Design review of a nanobody against a UPF0033 domain protein

The target is a UPF0033 domain-containing protein from Betaproteobacteria, and the sequence used may be just one domain of it. The binder is a 113-residue nanobody (VHH).

Target sequence: MSEPHSDETLDVIGLNCPMPILRAKKALAAMEAGKILKVLATDKNAPDDFAAFCRQTGHQLLQVHNGEDGVMQMWVKHR

Starting nanobody: QVQLVESGGGLVQPGRSLRLSCAASGYTISGTLMAWYRQAPGKQRELVASILSNGNTNYADSVKGRFTISRDNGKNTVYLQMNSLKPEDTAVYYCNVPYYDYWGQGTQVTVSS

The two are predicted to dock like this:
Amino acid sequence: MSEPHSDETLDVIGLNCPMPILRAKKALAAMEAGKILKVLATDKNAPDDFAAFCRQTGHQLLQVHNGEDGVMQMWVKHR
Amino acid sequence: QVQLVESGGGLVQPGRSLRLSCAASGYTISGTLMAWYRQAPGKQRELVASILSNGNTNYADSVKGRFTISRDNGKNTVYLQMNSLKPEDTAVYYCNVPYYDYWGQGTQVTVSS
């Protein structure tokens, strides 16, 4: 499958909850509405946390891809 | 208006327990990540514990096995049960909503022999 478009990439590999969300929130605050942040994470809680974060804040979780190397990729569209 | 009000802090001897409460108003906690942080004099604020909306928890290594975060969605309140307290746990403890960067004013915990 082809990778979705992204405007910025955030590497939070090795960080545990709540750090991936805190870093993503900061990165998103520096981005314009409609821009897409690609997040690289290894915390197993990250997909659920990002889904809840997006529901609460109005950002959109476009896709989650679980890599074979244990790195999860998430695409978050800024509201 | 969102308010987070911490309570339950105090002065205790090492080895004793305290239970902190964080009552939220103006914001429903059931769908969000909640966290406890602490700040000791001269140190940076540090994460102590967090609890996801699904109930999954995370703890700083220094408190694992001694502290327990929990929530009561019916009372819109988050708790921190602190057992086997040590002098190193002395700090102001803050309740926090990470998604929106909401903070309480803090409650002092002092562990001293």
């Amino acid at each position: 499958m082809s990778e979705p478009h992204s405007d910025e990439t955030l590497d939070v590999i090795g960080l545990n909850c709540p750090m991936p969300i805190l870093r993503a929130k900061k990165a998103l605050a520096a981005m314009e509405a409609g821009k897409i942040l690609k997040v690289l994470a290894t915390d197993k809680n990250a997909p659920d946390d990002f889904a809840a974060f997006c529901r609460q804040t109005g950002h959109q979780l476009l896709q989650v891809h679980n890599g074979e190397d244990g790195v999860m990729q998430m695409w978050v569209k800024h509201r | 208006q969102v308010q987070l009000v911490e309570s339950g802090g105090g002065l205790v001897q090492p080895g004793r327990s305290l239970r902190l409460s964080c009552a939220a108003s103006g914001y429903t906690i059931s769908g969000t990540l909640m966290a406890w942080y602490r700040q000791a004099p001269g140190k940076q604020r540090e994460l102590v514990a967090s609890i996801l909306s699904n109930g999954n928890t995370n703890y700083a290594d220094s408190v694992k096995g001694r502290f327990t975060i929990s929530r009561d969605n019916g009372k819109n309140t988050v708790y921190l049960q602190m057992n086997s307290l040590k002098p190193e746990d002395t700090a102001v403890y803050y309740c926090n909503v990470p998604y929106y960067d909401y903070w309480g004013q803090g409650t002092q915990v002092t562990v001293s022999s």

The site on the target is mostly helical. Ile21, Leu22, Lys25, Asn45, Asp48, Asp49, Ala52, Phe53, Gln56 and Thr57 lie in helices, and Asn16, Cys17 and Pro18 lie in a loop. Nanobody residues are numbered sequentially along the chain, not by an antibody scheme. All structures and binding outcomes here are computed, not measured.

Trial 1. In the binder's CDR2, Ser50 goes to Gly and Asn56 to Asp. Ser50 grazes the target's Cys17 and Pro18, and Asn56 hydrogen-bonds to its Asn45. With these replacements, the binder is expected to bind far less tightly. No reliable complex emerges, so there are no new contacts to read. Glycine may loosen the backbone, or aspartate may be repelled by nearby target acids, but the two effects cannot be separated. The starting design stays.

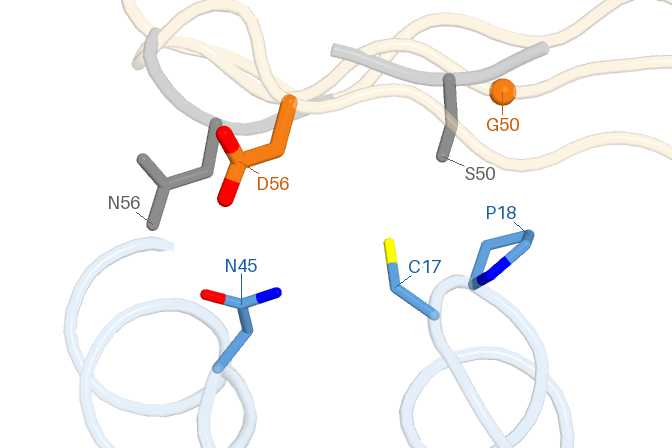
Ser50 to Gly and Asn56 to Asp near the target's Cys17, Pro18 and Asn45, with old side chains gray, new ones orange and target residues blue. Dashes in these pictures mark polar contacts in a single prediction; only those that persist from model to model count as bonds in the text.

Trial 2. Leu52 to Met changes a CDR2 residue that lies against the target's Cys17, Asn45 and Asp49. Predicted binding improves. Methionine keeps Asn45 and Asp49 and trades Cys17 for Asp48. Its flexible, unbranched chain may fit this polar patch more easily than leucine does. Met52 is carried forward.

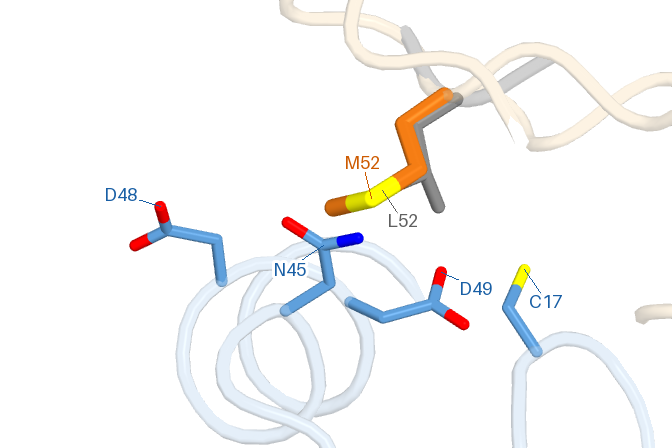
Leu52 to Met with the target's Cys17, Asn45, Asp48 and Asp49.

Trial 3. Tyr99 to Phe removes a hydroxyl in CDR3. The tyrosine sits among the target's Ile21, Asp49, Ala52, Phe53 and Gln56, hydrogen-bonding to both the side chain and backbone of Asp49. The modelled interaction loses much of its strength against the best design so far. The variant has no dependable placement on the target, which suggests that the hydroxyl anchors this version of the loop. It is dropped.

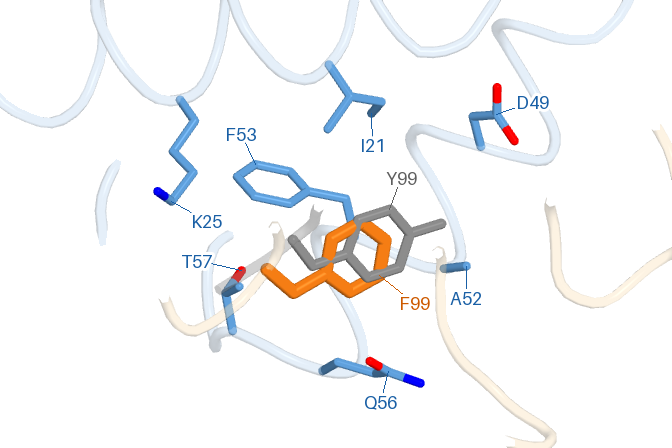
Tyr99 to Phe among the target's Ile21, Asp49, Ala52, Phe53 and Gln56.

Trial 4. Tyr99 to Phe returns, now with Pro98 to Val. Pro98 rests on the target's Pro18 and makes a backbone hydrogen bond to its Lys25. The short version: likely better binding. Val98 keeps those contacts and extends to the target's Ile21 and Leu22, while Phe99 holds the tyrosine's neighbors except Asp49. That aspartate now hydrogen-bonds to the binder's Ser53. Valine is the only difference from trial 3, so it makes Phe99 workable, perhaps by covering more hydrophobic surface and letting the loop resettle. Both replacements are kept.

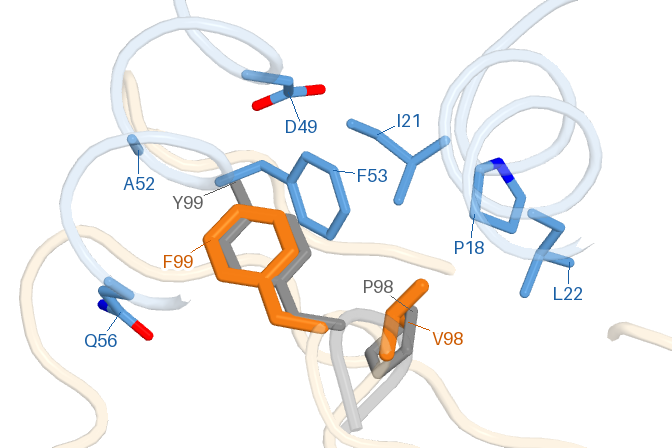
Pro98 to Val and Tyr99 to Phe with the target's Pro18, Ile21, Leu22, Asp49 and Phe53.

Trial 5. Tyr100 to Ile replaces a CDR3 ring that lies across the target's Gln56 and Thr57 and hydrogen-bonds to the Gln56 backbone. With isoleucine, the binder is expected to bind much less tightly. Ile100 only brushes Gln56, and the binder's Ser53 loses its hydrogen bonds. New bonds from CDR1 to Gln56 do not compensate. A short, branched side chain probably cannot cover this stretch of helix, and Tyr100 stays.

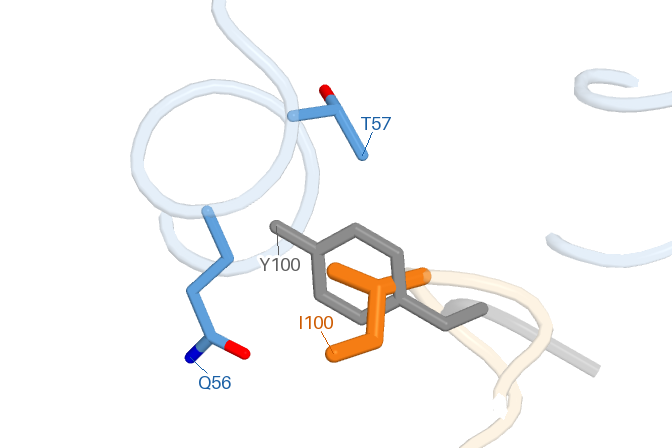
Tyr100 to Ile beside the target's Gln56 and Thr57.

Trial 6. Gly31 to Asp adds a charge in CDR1, where glycine makes only faint contact with the target's Ala52 and Gln56. Computed binding deteriorates. Asp31 forms a salt bridge with the target's Arg55 and a backbone hydrogen bond to Gln56, but the binder's Ser53 loses its bonds to the target's Asp48 and Asp49. The gain at the rim seems to come at the cost of CDR2's seating, and the replacement is discarded.

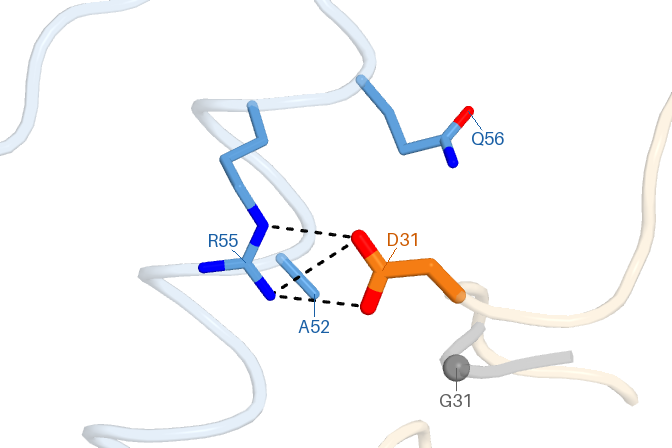
Gly31 to Asp with the target's Ala52, Arg55 and Gln56.

Trial 7. Ser50 to Ala and Met52 to Ser come together in CDR2. Ser50 just reaches the target's Cys17 and Pro18, while Met52 contacts its Cys17, Asn45 and Asp49. The predicted interaction gains strength over the best design so far. Ala50 settles against Cys17 and Pro18, Ser52 retains Cys17 and Asn45, and the binder's Leu33 picks up Asp49. A methyl group plausibly suits the nonpolar loop and a small polar residue suits Asn45, though neither is tested alone. Both are carried forward.

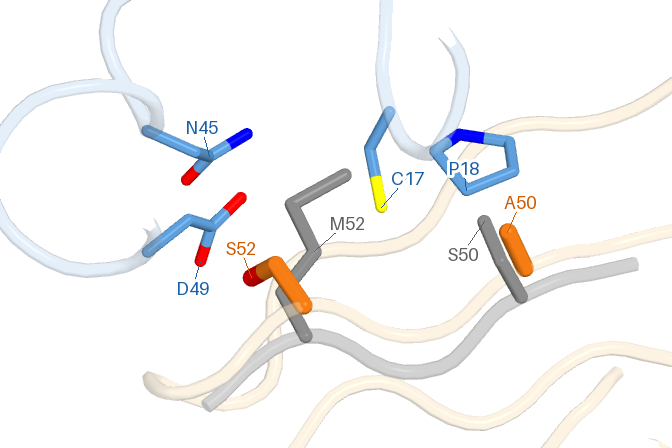
Ser50 to Ala and Met52 to Ser with the target's Cys17, Pro18, Asn45 and Asp49.

Trial 8. Leu33 to Phe in CDR1 is paired with Asp101 to Thr in CDR3. Leu33 touches the target's Cys17, Pro18, Ile21 and Asp49, while Asp101 skims its Lys25. In short, binding is likely much worse. Phe33 loses Pro18, Thr101 remains marginal, and the binder's Ala50, Ser52 and Ser53 each give up contact. The ring may wedge CDR2 away, although losing a negative charge near Lys25 could also matter. Neither is kept.

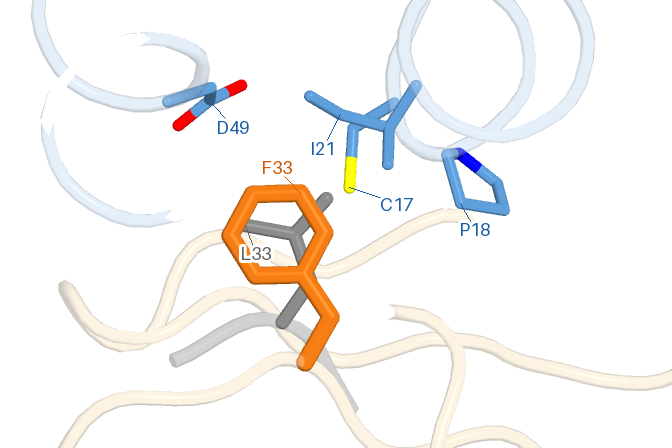
Leu33 to Phe with the target's Cys17, Pro18, Ile21 and Asp49.

Trial 9. Asn56 to Thr accompanies Tyr100 to Ile. The binder's Asn56 touches and hydrogen-bonds to the target's Asn45, and Tyr100 still covers its Gln56 and Thr57. With this pair, the binder is expected to bind less tightly. Thr56 preserves the asparagine's contacts, whereas Ile100 again hardly reaches the helix. A new salt bridge from the binder's Asp101 to the target's Lys25 does not make up the difference. Given trial 5, isoleucine is the likelier cause, and the pair is dropped.

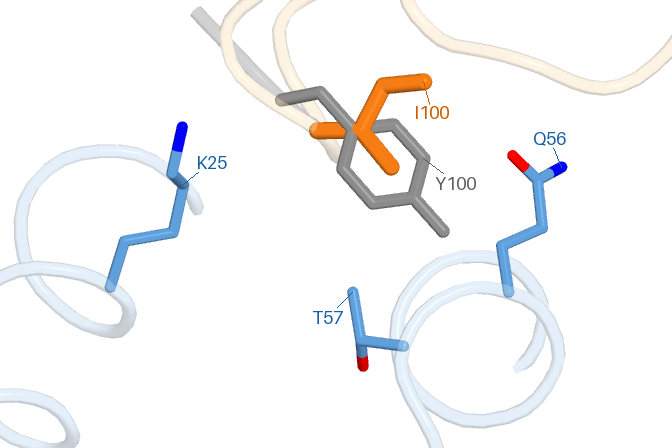
Tyr100 to Ile with the target's Lys25, Gln56 and Thr57.

Trial 10. Asn58 to Leu in CDR2 is combined with Tyr100 to Leu. Asn58 hydrogen-bonds to the backbone of the target's Cys17, as Tyr100 does to that of its Gln56. Modelled binding deteriorates sharply. Leu58 lies against the target's Asn16 and Cys17, and Leu100 against its Gln56 and Thr57, but neither side chain can hydrogen-bond. The binder's Leu33 and Ala50 also slip off Cys17. Either replacement could be responsible, and both are set aside.

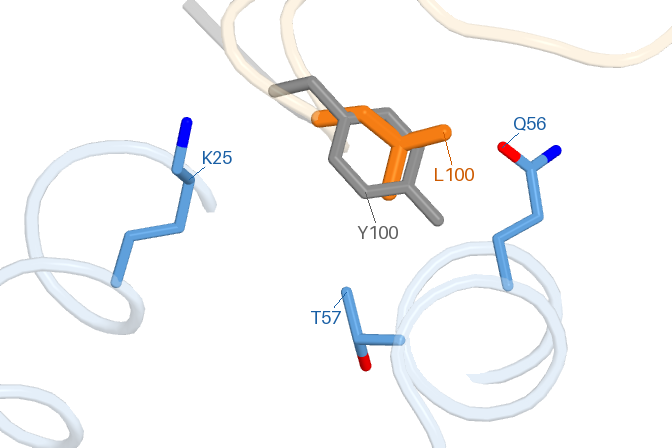
Tyr100 to Leu with the target's Lys25, Gln56 and Thr57.

Trial 11. Asn58 to Trp changes only the binder residue that bonds to the target's Cys17 backbone. The computed interaction is far weaker than that of the best design so far. Trp58 leans on the target's Cys17 and Pro18 without the hydrogen bond, and the binder's Leu33, Ala50 and Ser52 each lose a contact. The large ring probably crowds the loop while giving up a precise polar link. Asn58 stays.

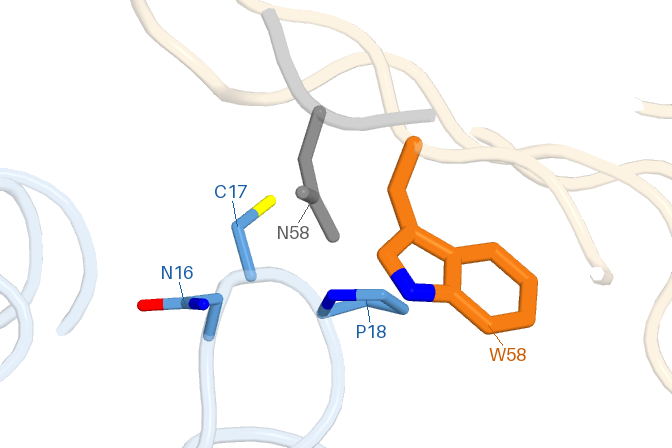
Asn58 to Trp with the target's Asn16, Cys17 and Pro18.

Trial 12. Asn58 to Lys puts a long, charged side chain in place of the same hydrogen-bonding amide. The short version: likely worse binding. Lys58 runs along the target's Asn16 and Cys17 but does not recreate the backbone bond. Every replacement here loses that bond, which suggests that asparagine's length and geometry matter more than added surface. Lysine is not retained.

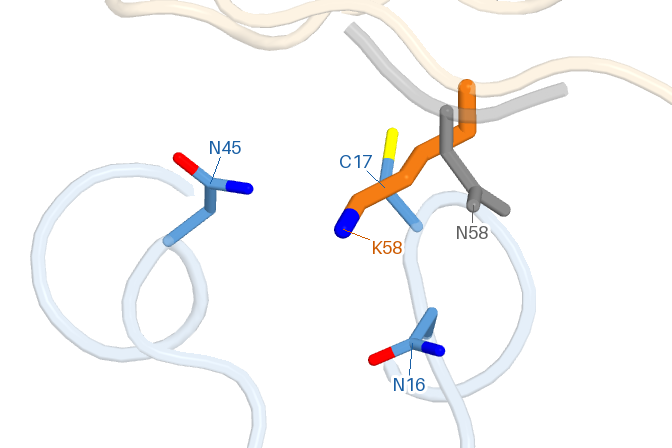
Asn58 to Lys with the target's Asn16, Cys17 and Asn45.

Trial 13. Ser53 to His enlarges a CDR2 residue that sits against the target's Asp49 and hydrogen-bonds to it through both backbone and side chain. With histidine, the binder is expected to bind less tightly. His53 touches the target's Asp48 and Ala52 instead, and the bonds to Asp49 disappear. Serine is probably small enough to bring its backbone and hydroxyl up to the carboxylate together. Ser53 remains.

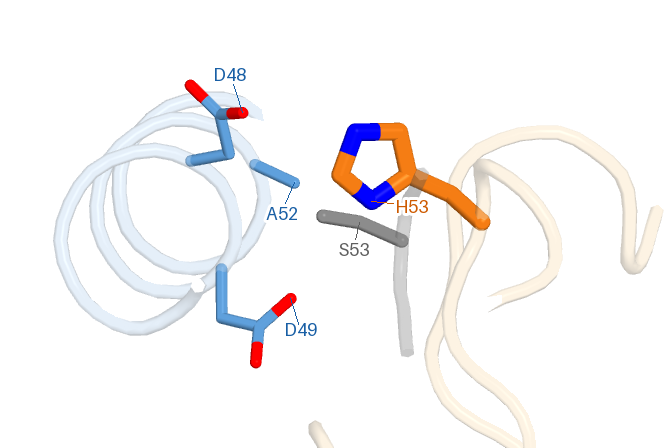
Ser53 to His with the target's Asp48, Asp49 and Ala52.

Trial 14. Tyr100 to Phe removes the hydroxyl from the binder ring that covers the target's Gln56 and Thr57 and bonds to the Gln56 backbone. Predicted binding improves. Phe100 keeps both neighbors without the hydrogen bond. Taken with the isoleucine result, this suggests that the flat ring is what counts, though the contacts do not explain why losing the hydroxyl helps. Phe100 is carried forward.

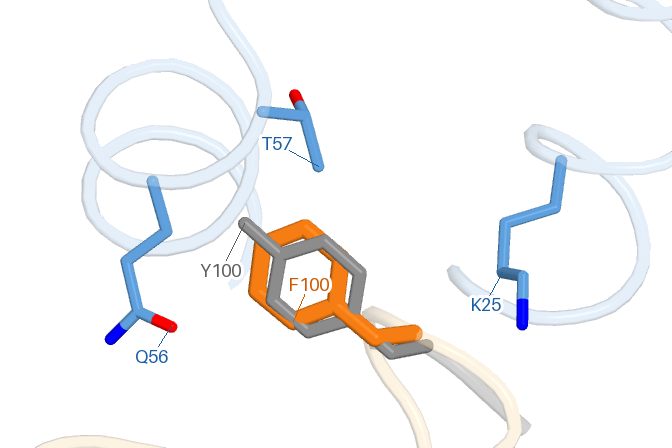
Tyr100 to Phe with the target's Lys25, Gln56 and Thr57.

Trial 15. Phe99 to Leu replaces the CDR3 ring seated among the target's Ile21, Ala52, Phe53 and Gln56. The modelled interaction loses a great deal of strength against the best design so far. Leu99 keeps Phe53 and Gln56 and gains a backbone hydrogen bond to the target's Lys25, but no longer reaches Ile21 or Ala52. The binder's Phe100 also leaves the target's Thr57. Leucine seems too small to span the space between the helices, so Phe99 stays.

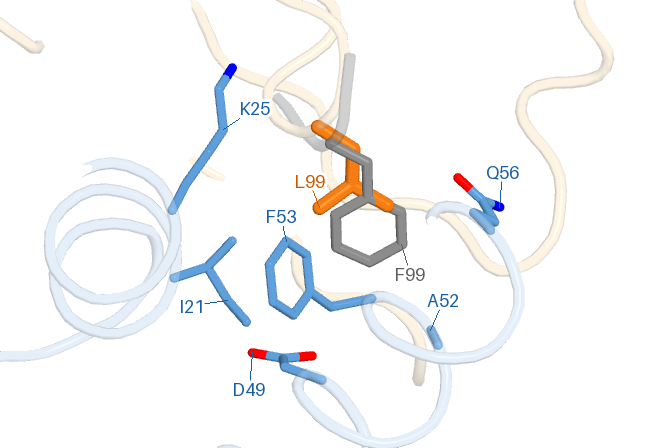
Phe99 to Leu with the target's Ile21, Lys25, Ala52, Phe53 and Gln56.

Trial 16. Phe99 to Trp puts a larger ring among those same target residues. In brief, binding is likely much worse. Trp99 keeps all of phenylalanine's neighbors and adds the target's Asp49, so the contacts alone do not explain the loss. The indole may be too bulky to sit comfortably. It is dropped.

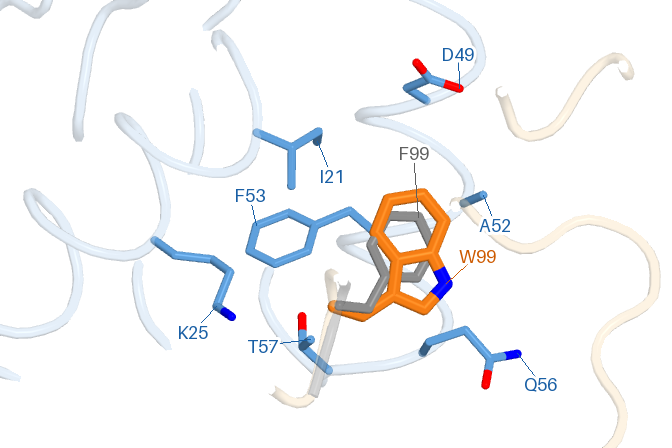
Phe99 to Trp among the target's Ile21, Asp49, Ala52, Phe53 and Gln56.

Trial 17. Phe100 to Pro replaces the binder ring lying over the target's Gln56 and Thr57. With proline, the binder is expected to bind far less tightly. Pro100 makes no consistent contact with the target. It lacks the ring's reach and may also distort the CDR3 backbone. Phe100 stays.

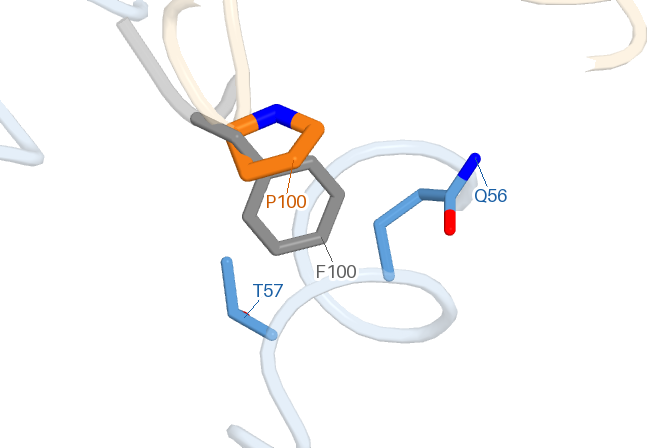
Phe100 to Pro beside the target's Gln56 and Thr57.

The best design overall comes from trial 14. It carries Ser50 to Ala, Leu52 to Ser, Pro98 to Val, Tyr99 to Phe and Tyr100 to Phe. It is predicted to bind far better than the starting design, and its interface is modelled with confidence.

Final nanobody: QVQLVESGGGLVQPGRSLRLSCAASGYTISGTLMAWYRQAPGKQRELVAAISSNGNTNYADSVKGRFTISRDNGKNTVYLQMNSLKPEDTAVYYCNVVFFDYWGQGTQVTVSS

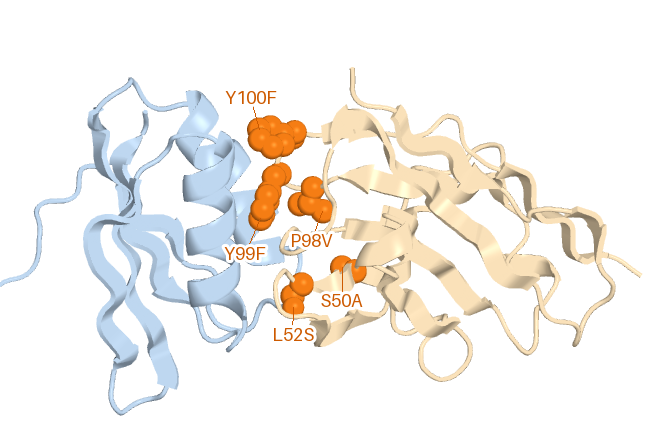
The whole final complex, with the target pale blue, the binder pale orange and side chains that differ from the start as orange spheres.

Against this target, the predictions favor a hydrophobic CDR3. The binder's Val98 covers the target's Pro18 and Leu22, and Phe99 fits among its Ile21, Ala52, Phe53 and Gln56. Phenylalanine at 99 is favored with valine at 98 but not with proline, and both leucine and tryptophan fare much worse. Binder position 100 favors an aromatic ring over the target's Gln56 and Thr57, with phenylalanine ahead of tyrosine. Isoleucine and proline are best avoided there.

In CDR2, the predictions favor small side chains and well-placed hydrogen bonds. The binder's Ala50, together with Leu33 from CDR1 and framework Leu47, covers the target's Cys17–Pro18 loop. The binder's Ser52, Asn54 and Asn56 meet the target's Asn45, while its Ser53 bonds to the target's Asp49 and its Asn58 to the Cys17 backbone. Larger residues are disfavored at binder positions 53 and 58, and possibly at 33. The final model includes a salt bridge from the binder's Asp101 to the target's Lys25, but that bridge also appears in variants predicted to be weaker. Extra contacts or charge pairs at the rim are not favored when they unseat the central interactions.